Edits to a minibinder against arsenate reductase ArsC

The binder covered a surface of the Moraxellaceae arsenate reductase ArsC where the helices near the C-terminus lie beside strands of the sheet. Leucines and aromatic residues make much of this patch hydrophobic, with polar and charged groups around it. The binder was a helical protein of 69 residues. All structures and outcomes described here came from computation, and none was measured in an experiment.

Target sequence: MTEKVYNVLFLCAENSARSIMAEAILNKLGHGRFHAFSAGSQPSGHINPLAIDLLKSVGYSVDNLRSKSWDEFQTDDAPEMDFVFTVCSDAAEEVCPVWKGQPVSAHWHFADLASGQGSLVQQKEVVHHVLQEIRQRVQLLLNLPLAKLDKAALHHHVQTLQSA

Starting binder sequence: NNSNAGLSRSERRRKRRIRRLRESASPEDLEFAREILREGGLSDEKVERIMNDDEQFLVLAQILQKYLN

Predicted starting complex, target first:
């Protein structure tokens, strides 16, 4: 029996740390139920080494992680997303493009790692804290009965049209 | 009670916005959110932890927007 696999896109400006960690975490913890991706509006082209080191140390795969432009997901060949999550700071949020398929959108607020502020120890503590917060939000998503919700939403929509 | 000690102005504003969202949600919407979490297999204790965590509540509300009209 083949179950639906949900496509999830995590967005951050640089696609160097927060969105990268979210992609790695969801791909592992989703156990094949999710296919996670990440991208940036202004990708730096590299991944924060503290994020890579932490991901490795706690057992996440880093093999396919890459800093890349969200333009790669705007092509006709790109997969349609079921969810698009911005993982930006609480500063004024950048306007994101309209995504094909009308994905569910949400903002996952996490501290900005790109500033390089503080000592190396302080930076590692921030990365660790942010990873744990991302894991918590990923667990929240994983705990939702999405297949049941999708079926319920379809039945409600059909009933509404019939009663009109 | 000064649970906001150590928060930036931006974080305090965000926390206040989430509190207003929680207060404006109908009892029916809040119970729907709890039931969805229970249907996902969470204990009552974990459900309440999520519902009382500002950032998790906001994310949950945003995801459920698709299913609530």
């Amino acid at each position: 029996m083949t179950e639906k696999v949900y496509n999830v896109l995590f967005l951050c400006a640089e696609n160097s740390a927060r969105s990268i960690m979210a992609e790695a975490i969801l791909n592992k913890l989703g156990h094949g139920r999710f296919h996670a991706f990440s991208a940036g509006s202004q990708p730096s082209g590299h991944i924060n080494p503290l994020a890579i080191d932490l991901l490795k140390s706690v057992g996440y795969s880093v093999d396919n992680l890459r800093s890349k432009s969200w333009d790669e997901f705007q092509t006709d060949d790109a997969p349609e997303m079921d969810f698009v999550f911005t993982v930006c700071s609480d500063a004024a949020e950048e306007v994101c493009p309209v995504w094909k398929g009308q994905p569910v959108s949400a903002h996952w607020h996490f501290a900005d790692l790109a500033s390089g502020q503080g000592s190396l120890v302080q930076q590692k503590e921030v990365v660790h804290h942010v990873l744990q917060e991302i894991r918590q939000r990923v667990q929240l998503l994983l705990n939702l009965p999405l297949a049941k919700l999708d079926k319920a939403a379809l039945h409600h929509h059909v009933q509404t049209l019939q009663s009109a | 009670n000064n649970s906001n000690a150590g928060l930036s102005r931006s974080e305090r504003r965000r926390k206040r916005r989430i509190r207003r969202l929680r207060e404006s949600a109908s009892p029916e919407d809040l119970e729907f959110a709890r039931e969805i979490l229970r249907e996902g297999g969470l204990s009552d204790e974990k459900v309440e932890r999520i519902m009382n965590d500002d950032e998790q509540f906001l994310v949950l509300a945003q995801i459920l927007q698709k299913y609530l009209n």

Every edit was made in the binder, and each design was built from and compared with the current lead, the best design up to that point. The starting binder was the first lead.

Y67H, in the binder's fourth helix, was predicted to be strongly deleterious. The tyrosine had rested on target L149 and A153 and hydrogen-bonded to D150. Histidine kept L149 and the hydrogen bond but lost A153, and as the binder shifted, its I63 left target F85. A smaller, more polar ring probably suited this hydrophobic patch poorly.

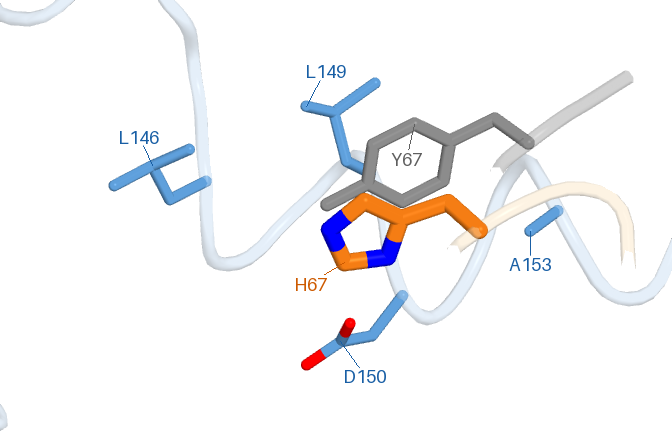
Y67H beside target L149, D150 and A153, with the old side chain in gray, the new one in orange and target residues in blue. Throughout, dashed lines are the polar contacts of just the one model drawn; the text goes by what most predictions agree on, which may be fewer bonds.

With R14S, in the first helix, predicted affinity fell. Arginine had formed a salt bridge with target D90 and lain against H109, whereas serine made no lasting contact, presumably because it was too short to reach.

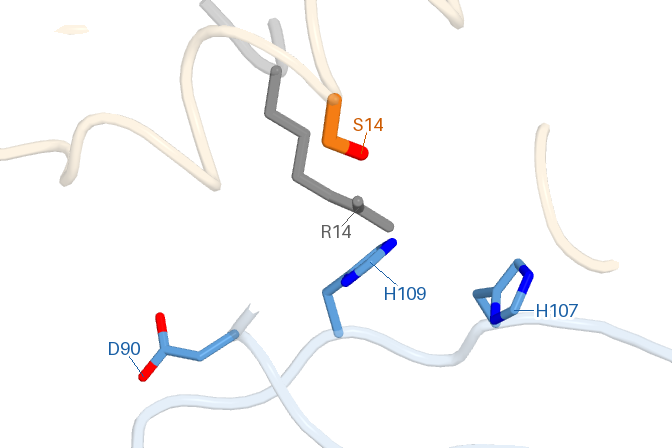
R14S with target D90, H107 and H109.

E11Y+R14Q+L42Y gave a poorer predicted binder. In a shifted pose, binder Y11 lay on target H109, Q14 met H107 without replacing the salt bridge to D90, and the loop residue Y42 added contact with L140 and a hydrogen bond to N143. Binder I63 traded target F85 for F83. The new contacts evidently did not offset the losses, although no single edit could be blamed.

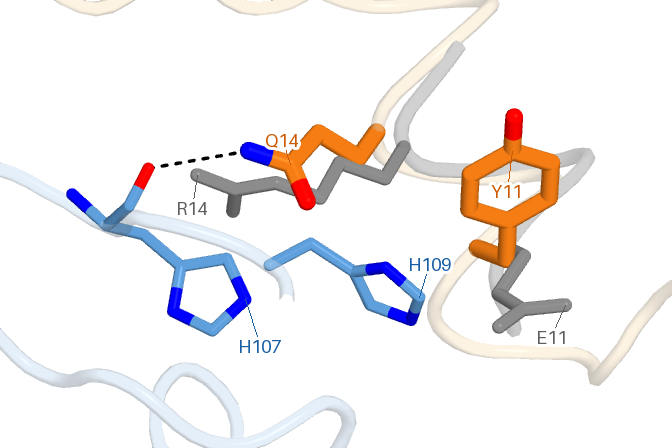
R14Q and E11Y near target H107 and H109, with the old binder laid onto the new pose.

F32Y+D53E+I63R was predicted to be highly damaging, and no reliable pose was found. Binder F32 and D53 had only grazed the target, but I63 had sat among target F85, V104 and L144. Burying a charge there would be costly, though this combination did not isolate that effect.

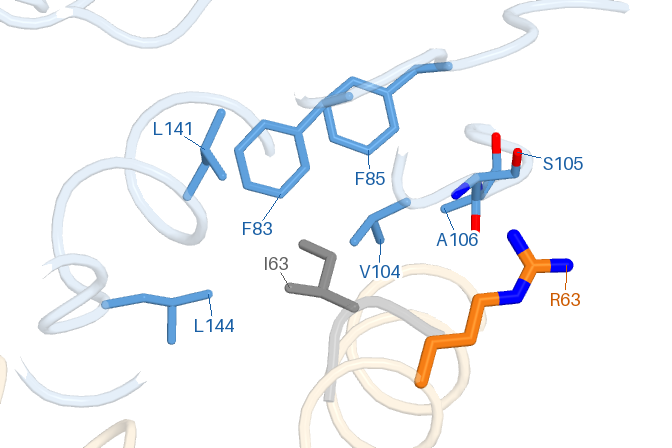
I63R among target F85, V104 and L144, with the variant laid onto the earlier design's pose.

The G40S design was predicted to bind much more weakly. This glycine in the second helix had lightly brushed target N143 and P145. Serine touched N143 and hydrogen-bonded to its backbone, but binder E39 lost its contact with P145. The helix may pass too close to the target here to accommodate a side chain.

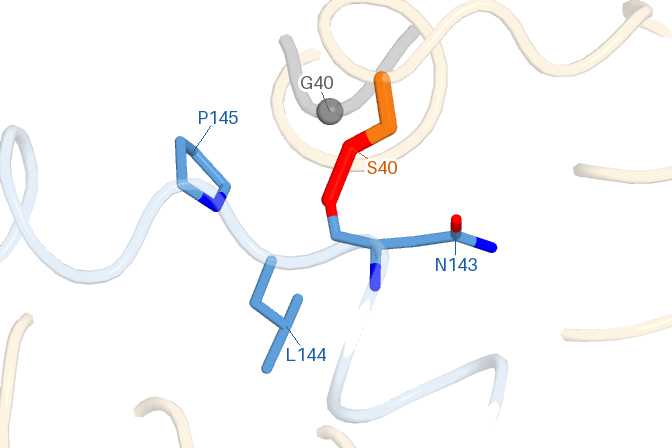
G40S beside target N143, L144 and P145.

Predicted affinity also fell sharply with I36G, one turn away. Isoleucine had covered target P145 and L149, while glycine only skimmed the surface, and a new contact between binder L60 and target L144 did not compensate. The edit likely removed useful hydrophobic packing and may also have loosened the helix.

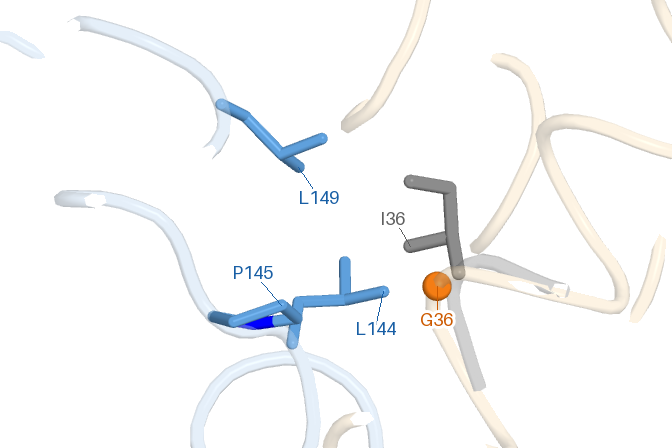
I36G with target L144, P145 and L149.

D53E alone produced a far poorer predicted binder that could not be placed with confidence. This loop aspartate had hardly touched target Q136, so the contacts did not explain the result. It did mean that the outcome of F32Y+D53E+I63R could not be pinned on I63R.

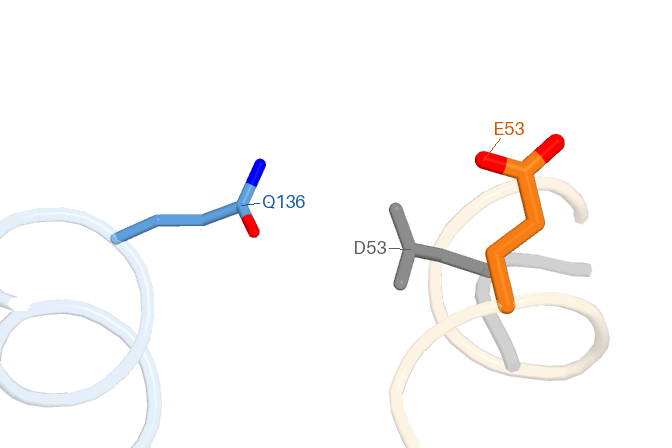
D53E near target Q136, with the variant laid onto the earlier design's pose.

Y67L was predicted to be neutral, and the starting binder remained the current lead. The pose shifted, and leucine settled on target V104, giving up the tyrosine's contacts with L149 and A153 and its hydrogen bond to D150. Since histidine had kept that bond and fared much worse, hydrophobic character seemed to matter more at this position.

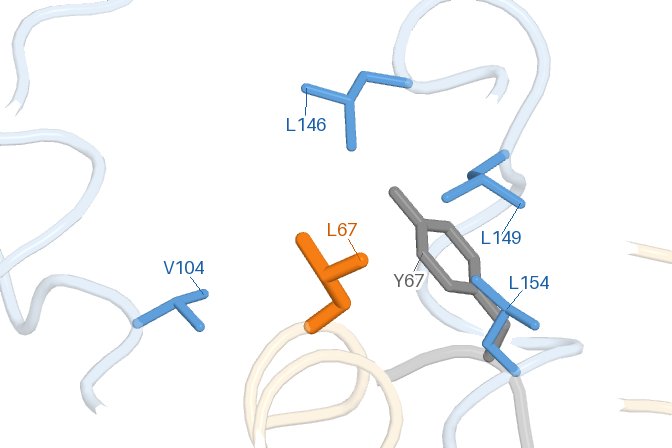
Y67L near target V104, L146 and L149, with the old binder laid onto the new pose.

G40T was predicted to be severely deleterious. Where glycine had allowed a close approach to target N143 and P145, the branched threonine yielded no dependable pose. Together with G40S, this suggested a lack of room at binder position 40.

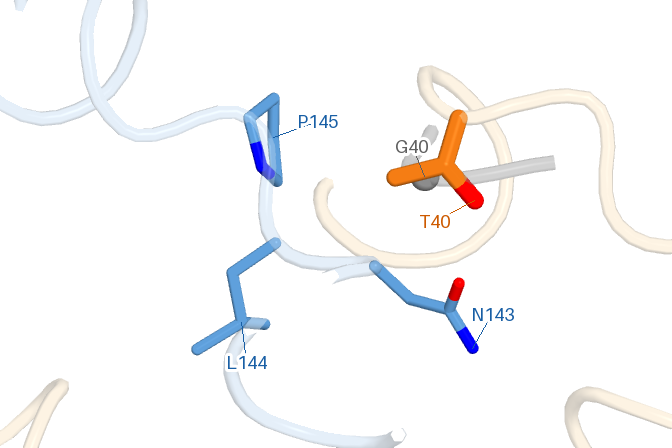
G40T beside target N143, L144 and P145.

L68F was predicted to bind more tightly and became the current lead. Leucine, near the end of the fourth helix, had made no stable contact, but phenylalanine spread across target L149, A152 and A153. The small alanines probably leave a flat hydrophobic surface that suits a ring. In this design, binder Y67 lay against target F83, V104, L149 and D150, and binder R14 hydrogen-bonded to target H109.

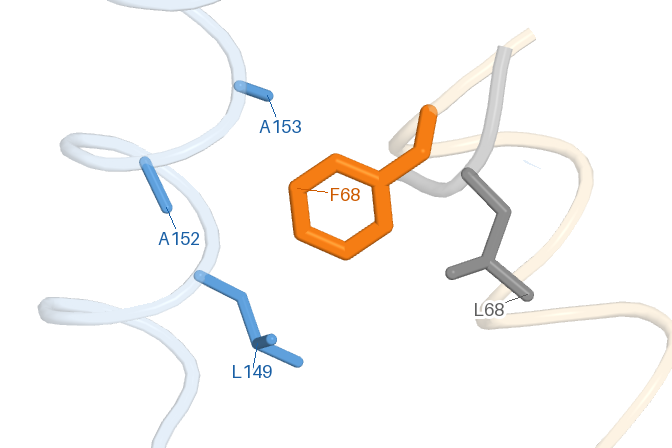
L68F with target L149, A152 and A153.

On this background, V59T+Q65R+Y67F was predicted to be very damaging. Binder T59 kept target W108 and L140 and added R137, but brought a hydroxyl to a largely nonpolar site, while R65 scarcely reached S105. Binder F67 lost F83, V104 and the bond to D150, and lay on L149 and A153, which F68 vacated. Competition between the rings may have contributed, and a new salt bridge from binder E55 to target R137 did not make up the loss.

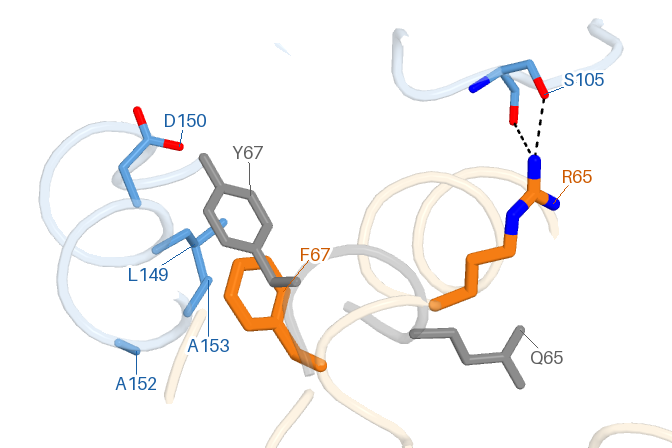
Y67F and Q65R near target S105, L149 and A153, with the old binder laid onto the new pose.

I36V+Q56L+Y67F lowered predicted affinity. The binder adopted a different pose, with its V36 on target K148, L149 and A152, its L56 on L140 instead of Q136, and its F67 without a persistent partner. Losing the packing at position 67 was a plausible cost, but the edits could not be separated.

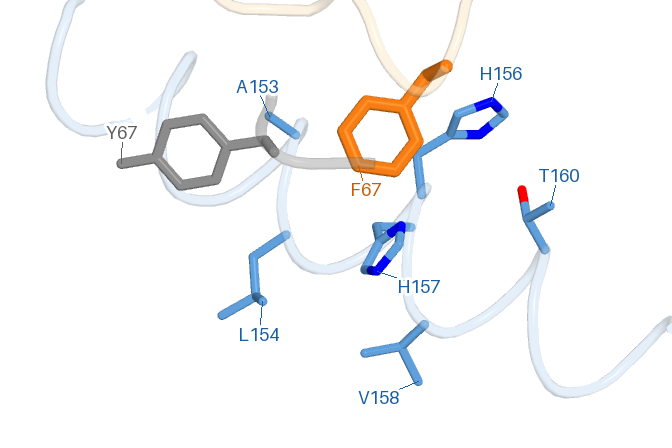
Y67F near target A153, H156 and H157, with the old binder laid onto the new pose.

V59L+Q62N+L64Y was a much poorer predicted binder, with no trustworthy pose. All were contact positions in the fourth helix: V59 had met target W108 and L140, Q62 had touched A106 and hydrogen-bonded to the H107 backbone, and L64 had met L149. The larger side chains may have crowded the interface, or the shorter amide may have fallen short of the backbone.

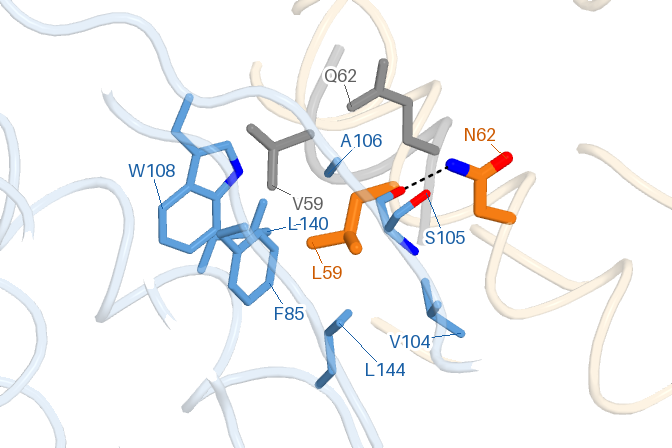
V59L and Q62N with target A106, W108 and L140.

Q56L alone was predicted to bind far more weakly. As the pose shifted, leucine moved from the glutamine's partner, target Q136, to L140. Binder I50 lost L140, V59 lost W108 and I36 lost P145, with only scattered gains elsewhere. The cost seemed to lie in this rearrangement rather than in leucine itself.

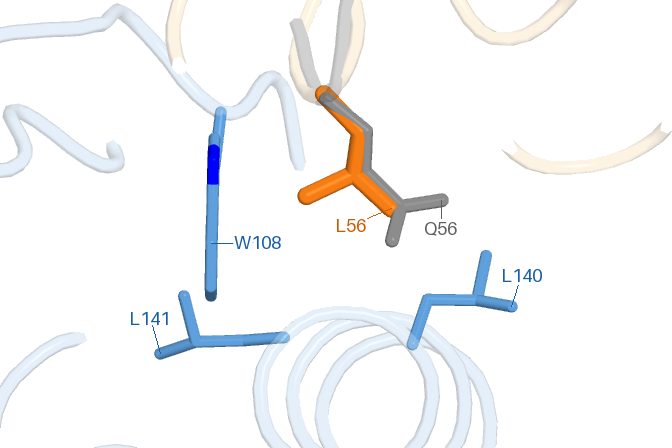
Q56L near target W108, L140 and L141, with the old binder laid onto the new pose.

R14Y+L37H+I63R caused a steep fall in predicted affinity and left the pose uncertain. The edits replaced the arginine bonded to target H109, put a polar ring near L140 and L144, and again introduced a charge beside F85 and V104. Any of these could have been responsible.

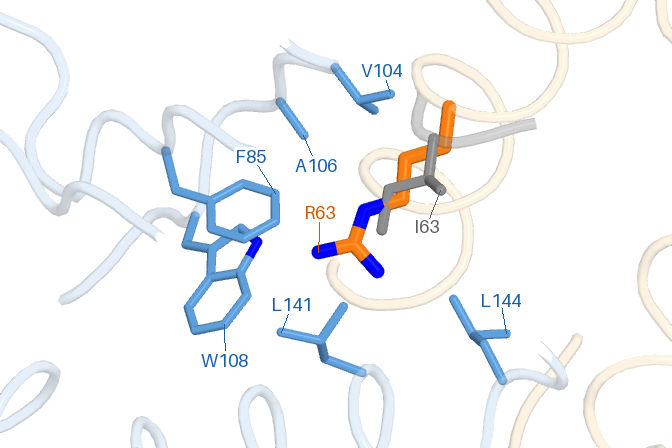
I63R among target F85, V104 and L144, with the variant laid onto the earlier design's pose.

Q62L was predicted to be strongly deleterious, and the model gave no credible pose. Glutamine had lain on target A106 and hydrogen-bonded to the backbone of H107. Leucine cannot make that bond, so it would probably leave a polar group on the target strand covered but unpaired.

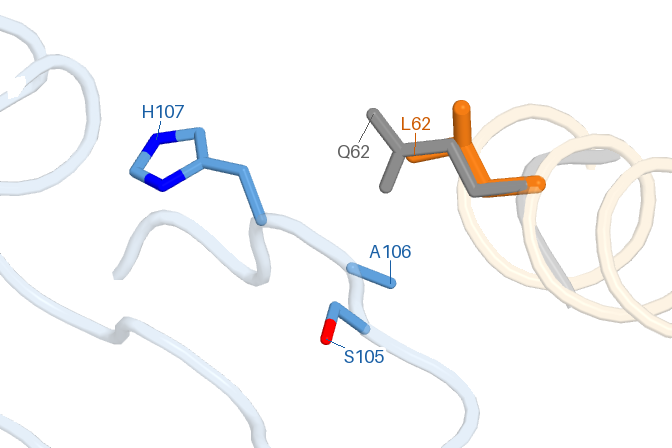
Q62L beside target S105, A106 and H107.

I36V+K66S+Y67F was predicted to be advantageous and replaced the L68F design as the current lead. Binder V36 preserved the contacts with target P145 and L149. Binder S66 stayed on V104 and added a hydrogen bond to the S105 backbone, while Q62 gained packing against H107. Binder F67 gave up the bond to D150 but kept the tyrosine's packing and extended it to L146 and A153. I36V and Y67F had also appeared together in a poorer design, so the benefit appeared to depend on the combination, possibly with serine steadying the helix beside the strand.

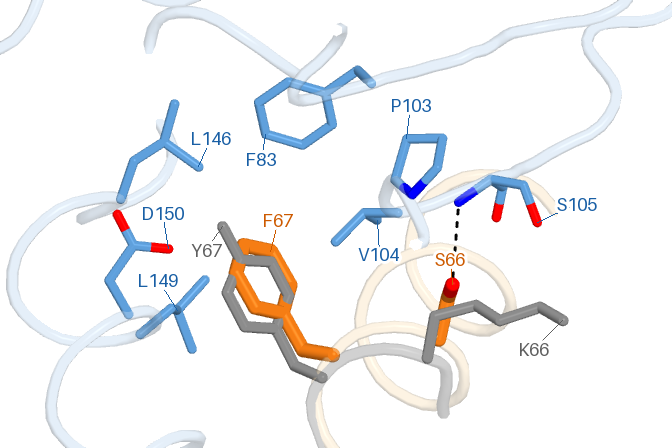
Y67F and K66S with target F83, V104, S105, L146 and L149.

Q56L on this lead was predicted to be tolerated, with essentially no change, and was not carried forward. Leucine stayed on target Q136 and added R137, without the move to L140 seen earlier. The effect of this edit therefore seemed to depend on whether the rest of the interface held its position.

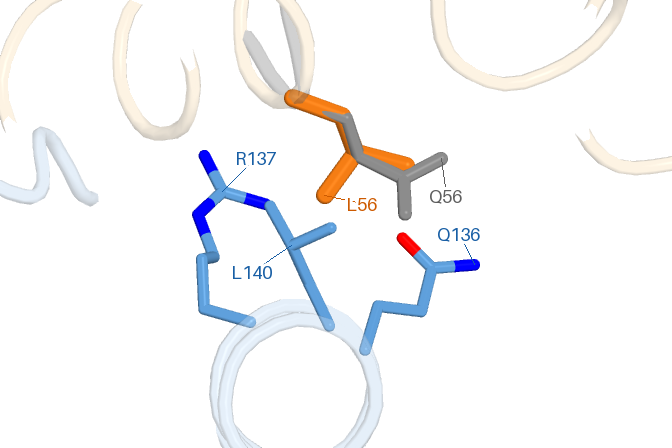
Q56L with target Q136, R137 and L140.

R49Q+I50V+Q56L was predicted to bind much more weakly. In a different pose, binder Q49, previously an arginine with no regular contact, lay on target L140, as did L56, while V50 moved from L140 to L144. Because Q56L alone had been neutral on this lead, the third-helix edits were implicated, either themselves or together with it.

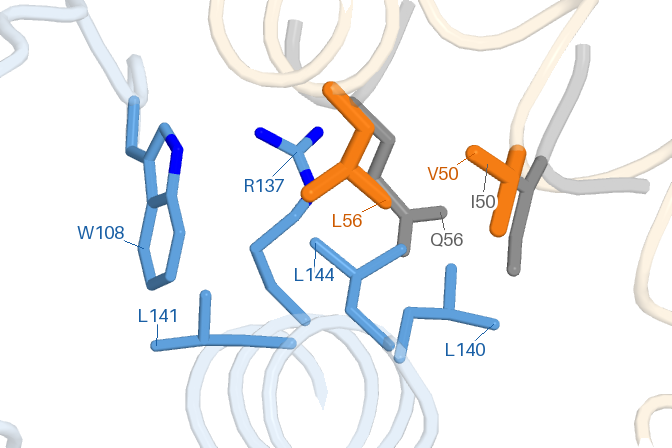
Q56L and I50V near target W108, L140 and L144, with the old binder laid onto the new pose.

The best design overall carried I36V+K66S+Y67F+L68F. It was a far better predicted binder than the starting sequence, and its interface was modelled with confidence.

Final binder sequence: NNSNAGLSRSERRRKRRIRRLRESASPEDLEFAREVLREGGLSDEKVERIMNDDEQFLVLAQILQSFFN

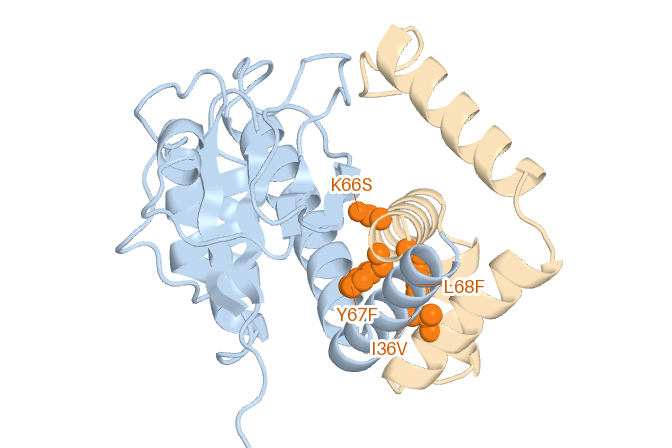
The final complex, with the target in pale blue, the binder in pale orange and the side chains that differ from the start as orange spheres.

For this target, the predictions favored a hydrophobic face on the binder's fourth helix: V59 on target W108 and L140, I63 on F85 and L144, L64 on L149, and phenylalanines at 67 and 68 covering the surface from F83 and V104 to L149, A152 and A153. Beside the target strand, they favored polar side chains that can bond to its backbone, namely binder Q62 and, in combination with other edits, S66. Elsewhere on the binder, they favored valine or isoleucine at 36 against target P145 and L149, glycine at 40, arginine at 14 near target H109, and retention of D53.

The predictions argued against adding a side chain at binder position 40 or removing the one at 36, and against histidine at 67, leucine at 62 and glutamate at 53. Arginine at 63 was disfavored only in combinations, and leucine at 56 was at best neutral. Added hydrogen bonds or salt bridges brought no predicted gain in designs that lost hydrophobic packing.